Designing a nanobody against a four-helix bundle

The surface covered by this nanobody is mostly helical: a stretch where acidic and hydrophobic side chains lead on to a histidine and a lysine, part of a second helix, and the N-terminal tip of the chain. The target is a four-helix bundle protein from Candidatus Wildermuthbacteria. All structures and binding effects described here are computed, and none has been measured.

Target sequence: MNLNRWKTFTKSQQLLMIGSEIMRANVWQRKDDEKFLGALERGMHLIKLCQLDEKWQNAKAMLAGLQEEFQKFSTKSRVDDTSVLYRAL

Starting nanobody: QVQLVESGGGLVRTGGSLRLSCAASGSSLRSYRIKWYRQAPGLQREWIATIYLVGAVQYASSVEGRFTGSRENEETVYLYLNNLEPEDTAVYYCEVTSLATLKSYWGQGTQVTVSS

This is the structural model for those sequences.
């Protein structure tokens, strides 16, 4: 997903796509580490695209916080169920 | 286009350490997955580490605990090689894969030679 195409989606569509990657990560959490990390990585890429999209200019702190939580789950410094990330959307 | 340069290889004694780098010029690696490979003479290329966007690093069992992958800025990725053994002698390559385009780019490789 490149930045120019990402900008054509609404904020609601962008949230749904990030949420889909969180749900995939939840399916694989503690079951398949490569698939788990792959889903978090795709979600992180979308979060980083939001940080470059002006539709999110008033949500920079929220996006940075979400990025930080993805990092914590990926490095196992946070091991609780990743479904909490989905509810935080 | 991403232009990659690996560096930091050299000759080191058993038990020594090196720091390899994979540097992009004119581009950010912000949205790239990084993999490190090595190839010893007469052998197939071996995967050794994956550095994910999210900060996690996975290692091959042959190097886990001795090697550390790190992203230290948006243009350079490092591989720290510690407690080196003669079996680690190889050309080391980085591969970067764009999450935006799914295209991959390779560096030229850097030689690591570990003497007994």

Numbering runs sequentially along each chain, without an antibody scheme. Binder CDR1 faces target E41, H45 and K48. CDR2 spans target L37, E41, M44 and S74, while CDR3 reaches target M1, N2 and H45. Every swap is in the binder, and each variant is compared with the working design, the best so far, which is initially the starting nanobody.

We begin in CDR2 with L53A+V57T+Q58N. Binder L53 lies against target E41 and H45, Q58 hydrogen-bonds to target D33 and rests on L37, and V57 has no lasting contact. The variant is predicted to bind far worse. It has no reliable pose, so we cannot trace the loss to any one swap.

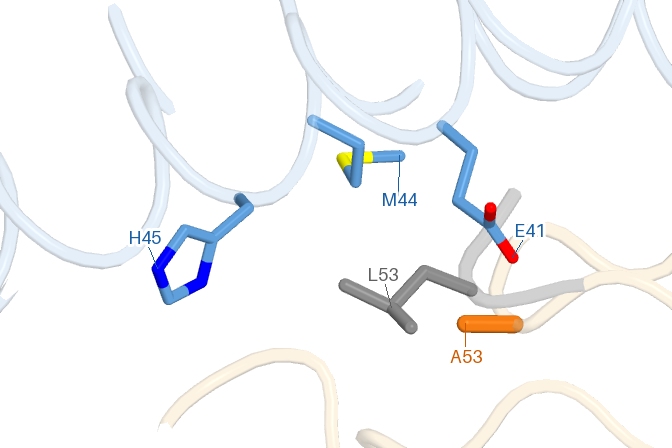
L53A near target E41, M44 and H45, with the old side chain gray, the new one orange and target residues blue. In every panel, a dashed line is a polar contact in that particular model; the text follows the consensus of the predictions, so the two can differ.

In S31D+I34V+A56G+Q58N, binder S31 starts out hydrogen-bonded to target H45, A56 against L37 and S74, and Q58 bonded to D33. Binder I34 makes no steady contact. Predicted affinity rises, and this becomes the working design. D31 forms a salt bridge with target K48, G56 makes a backbone hydrogen bond to S74, and N58 only grazes the target. The new bonds may outweigh those lost, including bonds from binder R30 and A100, but no swap can claim the gain alone.

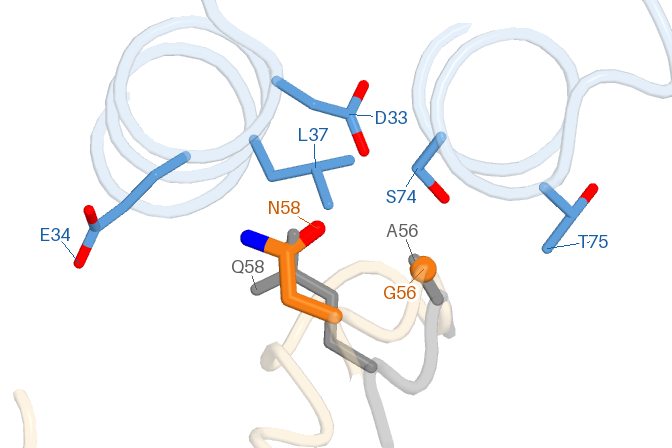
A56G and Q58N near target D33, L37 and S74.

R30E+R33A+N58D removes two arginines and alters the lightly engaged N58. Binder R30 contacts the like-charged target K48, and R33 forms a salt bridge with E41. These swaps are expected to reduce affinity sharply. No pose is dependable, but losing the bridge while adding acid near target D33 and E34 is a plausible cause.

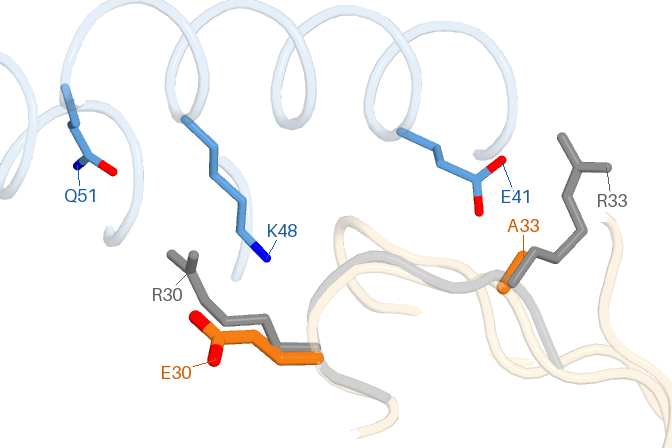
R30E and R33A, overlaid on the earlier pose, near target E41, K48 and Q51.

D31W+L99W+A100L adds bulk. Binder D31 pairs with target K48, L99 lies against E41 and H45 with a backbone bond to M1, and A100 skims the N-terminus. Predicted affinity falls steeply. The model cannot place the binder with confidence, perhaps because the larger side chains crowd the area around target H45.

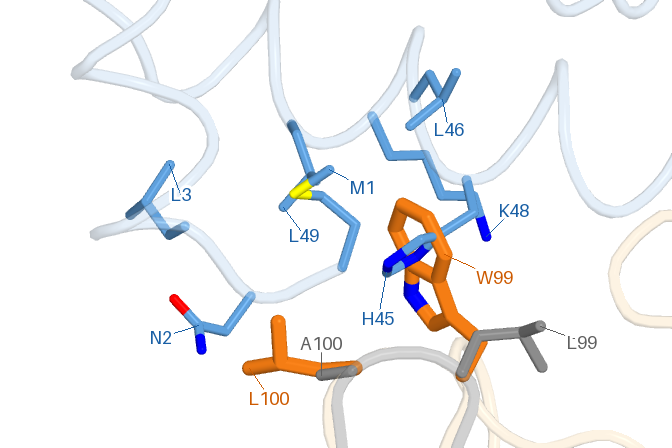
L99W and A100L, overlaid on the earlier pose, near target M1, N2 and H45.

Y52V+G56V+L99S replaces binder Y52, which covers target L37, G38 and E41, along with G56 at S74 and L99 at H45. The combination is expected to hurt badly. The pose becomes uncertain. Shrinking two side chains probably gives up buried surface, and valine may not suit the glycine's backbone shape.

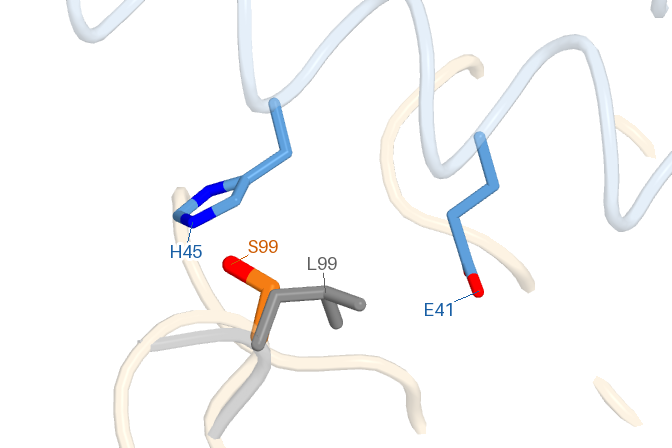
L99S, overlaid on the earlier pose, near target E41 and H45.

D31E+Y52L+G55R lengthens the binder's partner for target K48, removes the ring over L37, and replaces a glycine that brushes S74 and T75. This variant is predicted to bind much worse. Without a trustworthy pose the cause stays open, although leucine may be a poor substitute for tyrosine's broad, flat face.

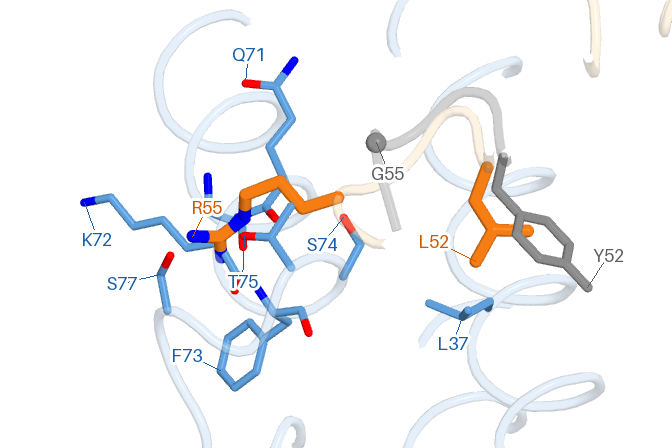
Y52L and G55R, overlaid on the earlier pose, near target L37, S74 and T75.

V57T alone changes a binder residue in faint contact with target L37. Predicted affinity is essentially unchanged, and the working design stays. Threonine is just as peripheral, skimming target D33 and L37, which probably explains why its hydroxyl matters so little.

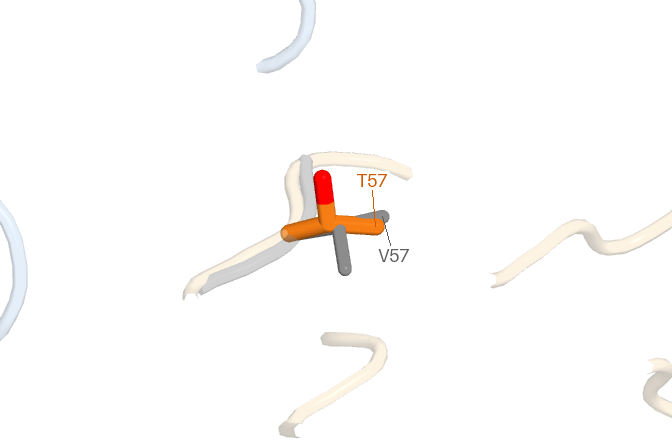
V57T, with no target residue close enough to be drawn.

L53A alone trims the binder leucine that lies against target E41 and H45 and bonds to E41 through its backbone. The swap is expected to enhance affinity and joins the working design. Alanine gives up H45 but keeps both interactions with E41, while binder V54 gains contact with target E41 and F70. A smaller side chain seems to let the loop settle closer, although binder R30 loses its backbone bond to K48.

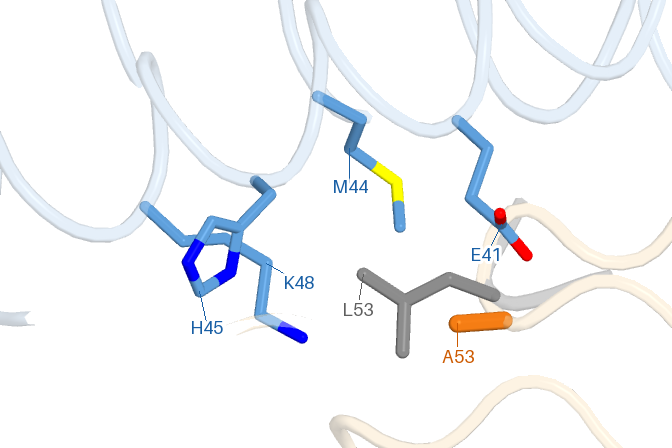
L53A near target E41, M44, H45 and K48.

In R30D+V57T+L102D, binder R30 sits close to the positive target K48, V57 grazes D33 and L37, and L102 has no regular partner. Predicted affinity increases, and all three swaps are carried forward. D30 and T57 touch the target only lightly, and D102 makes no steady contact. Relief of charge repulsion is a reasonable guess, though it is not isolated. The working design now holds every swap from the first variant, a reminder that a swap's effect can depend on the surrounding sequence.

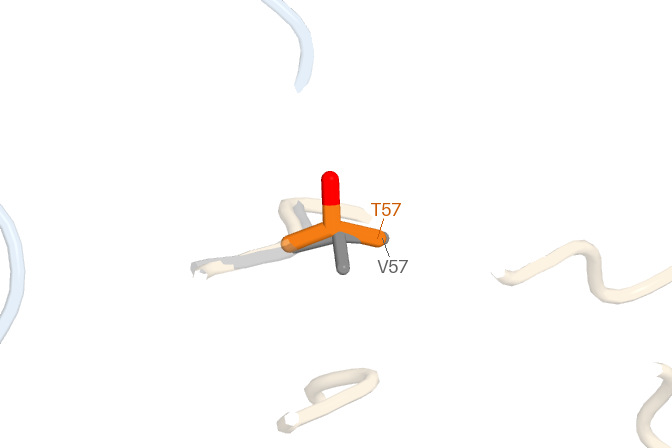
V57T, with no target residue near enough to show.

Y52H+V54A+N58S alters binder Y52, over target L37 and E41, the marginal N58, and V54, which nestles among target L40, E41, M44, F70, Q71 and S74. Predicted affinity decreases greatly. H52 and S58 gain hydrogen bonds to target E41 and E34, but A54 loses L40, F70 and S74, and binder R33 approaches the like-charged target R42. Exposed hydrogen bonds apparently cannot repay the lost hydrophobic packing.

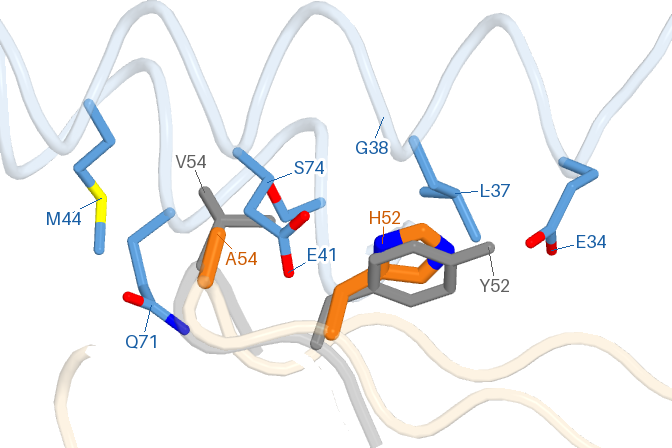
V54A and Y52H near target L37, E41, M44 and S74.

D31Q+G56Y+T57S+A100G changes binder D31 at target K48, G56 at S74, the peripheral T57, and A100, whose backbone now bonds to M1 and N2. The set is expected to hurt considerably. Q31 bonds to target H45 instead, and G100 keeps the backbone bonds. Y56 reaches target L37 and K76, but the position's bond to S74 disappears and binder V54 leaves F70, suggesting that the ring displaces CDR2.

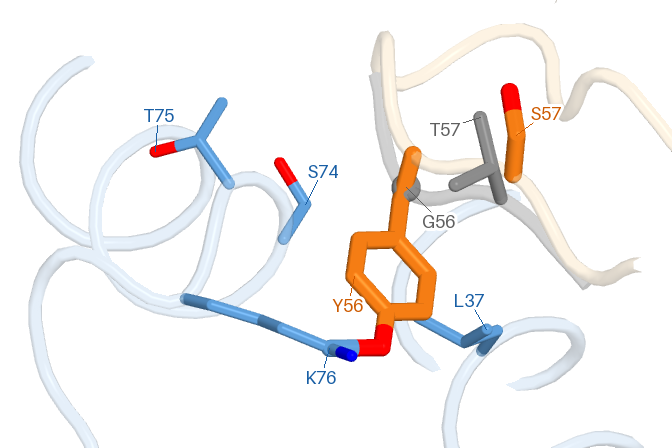
G56Y and T57S near target L37, S74 and K76.

D31S+A53F+G56R removes the salt bridge to target K48 and enlarges the small binder residues at E41 and S74. The variant is predicted to bind far worse. No convincing pose emerges, and crowding of the closely fitted CDR2 is a likely reason.

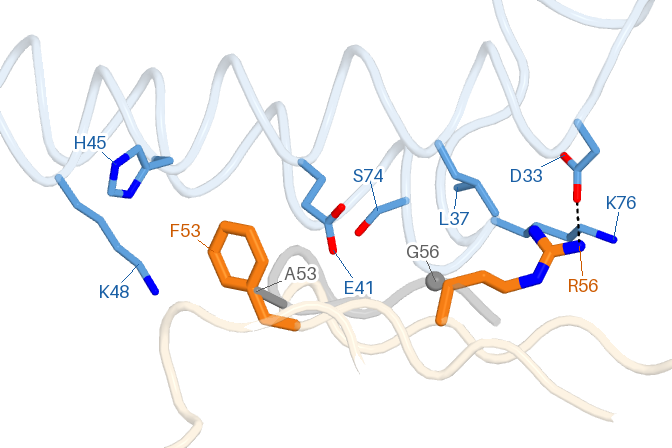
A53F and G56R, overlaid on the earlier pose, near target E41, H45 and S74.

D31N takes the charge off the binder's partner for target K48. Predicted affinity holds about level, and D31 is retained. Asparagine hydrogen-bonds to target H45 instead, so the salt bridge appears replaceable by another polar contact.

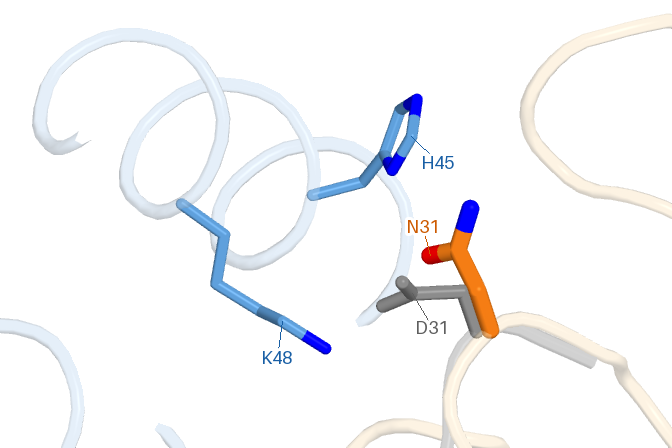
D31N near target H45 and K48.

A53L+G55R+A100R replaces binder A53 at target E41, G55 beside S74 and T75, and A100 at the N-terminus. A large fall in predicted affinity follows, and the pose is unresolved. Leucine is already known to be less favorable at 53, and two long arginines may add crowding.

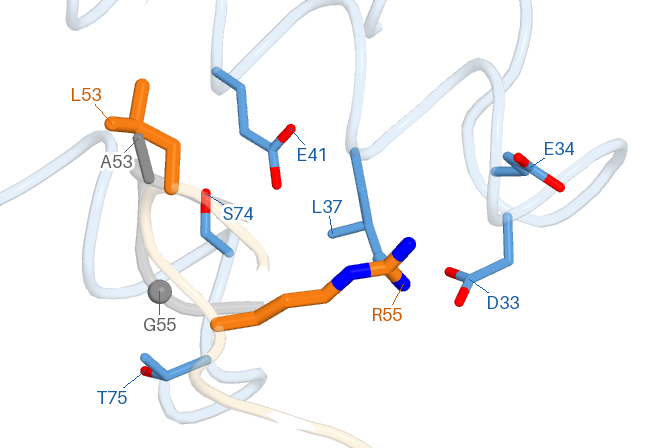
G55R and A53L near target E41, S74 and T75.

V54T+G55D+L99F changes binder V54 in its hydrophobic niche, the lightly touching G55, and L99 against target E41 and H45. These swaps are expected to reduce affinity. T54 hydrogen-bonds to target S74 but loses L40, F70 and Q71, and D55 makes little contact. F99 keeps its bond to M1, yet the backbone bonds of binder G56 and A100 vanish. A hydroxyl may suit the niche poorly, though the ring could also contribute.

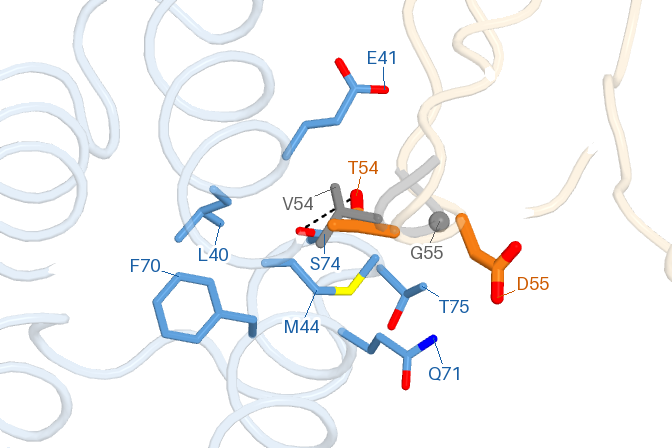
V54T and G55D near target L40, M44, F70 and S74.

L99Y alone replaces the binder leucine that rests on target E41 and H45 and makes backbone bonds to M1 and H45. It is predicted to bind much worse. Tyrosine still touches E41 and H45, but both bonds go, and binder A100 loses N2. The ring probably pushes CDR3 out of register with the target's N-terminus.

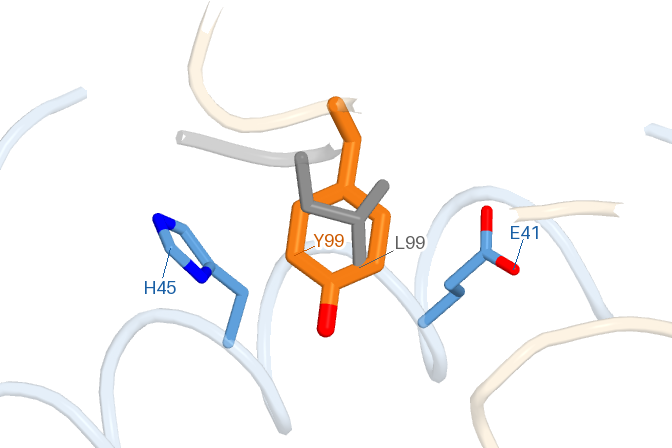
L99Y near target E41 and H45.

D31H+R33N+L99I changes the binder's salt-bridge partners for target K48 and E41, and the leucine at H45. Predicted affinity falls sharply, with no credible pose. Since the K48 bridge appears replaceable, losing R33 or altering the branching at 99 is the likelier cause, though histidine is untested alone.

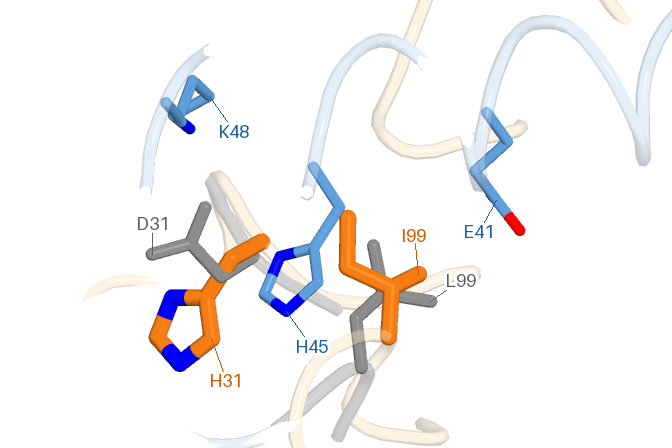
L99I and D31H, overlaid on the earlier pose, near target E41, H45 and K48.

G56P+T57V+N58Q+A100G replaces binder G56, bonded to target S74, the peripheral T57 and N58, and A100 at M1 and N2. The variant is expected to hurt severely. G100 keeps its backbone bonds, and V57 and Q58 contribute little contact. P56 touches target L37 and S74 without a hydrogen bond, while binder V54 loses L40, F70 and its own bond to S74. Proline, rigid and lacking a backbone NH, probably distorts the loop.

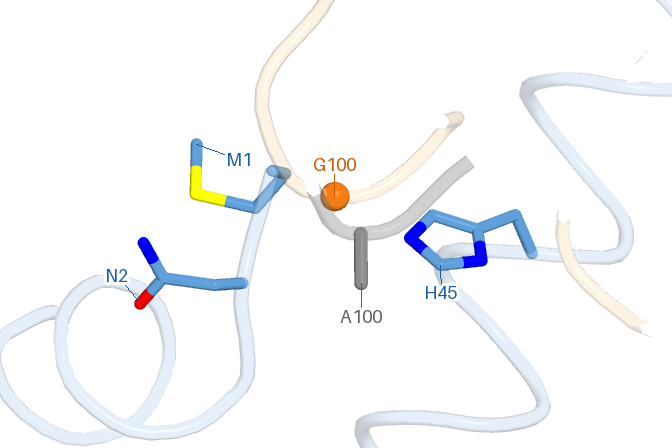
A100G near target M1, N2 and H45.

The best design overall carries R30D+S31D+I34V+L53A+A56G+V57T+Q58N+L102D. It is predicted to bind far better than the start, with a confidently modelled interface.

Final nanobody: QVQLVESGGGLVRTGGSLRLSCAASGSSLDDYRVKWYRQAPGLQREWIATIYAVGGTNYASSVEGRFTGSRENEETVYLYLNNLEPEDTAVYYCEVTSLATDKSYWGQGTQVTVSS

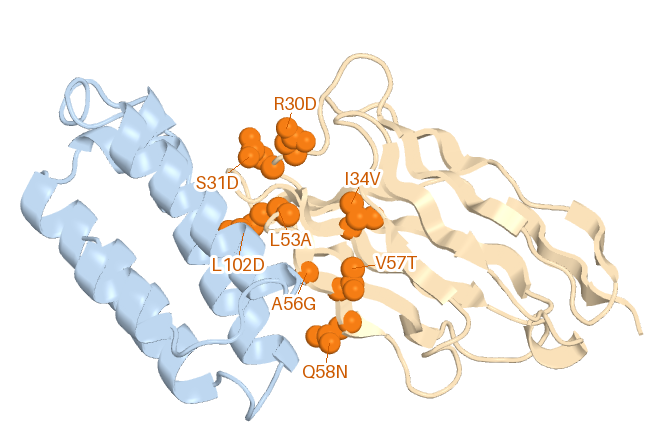
The final complex, with the target pale blue, the binder pale orange and side chains that differ from the start as orange spheres.

The predictions favor a close-fitting CDR2: tyrosine at binder 52 over target L37 and E41, alanine at 53, hydrophobic valine at 54 among target L40, M44 and F70, and glycine at 56 bonded to S74. They favor arginine at binder 33 to pair with target E41, and leucine at 99 with a small residue at 100, so that the CDR3 backbone can meet target M1 and N2. Near target K48, aspartate or asparagine suits binder 31, and aspartate seems preferable to arginine at 30.

The models argue against bulk at binder 53, 55 and 56, a smaller or polar residue at 54, and aromatic rings at 99. Of these position-specific lessons, those from L53A, D31N and L99Y are the firmest, because the rest depend on swaps made in combination.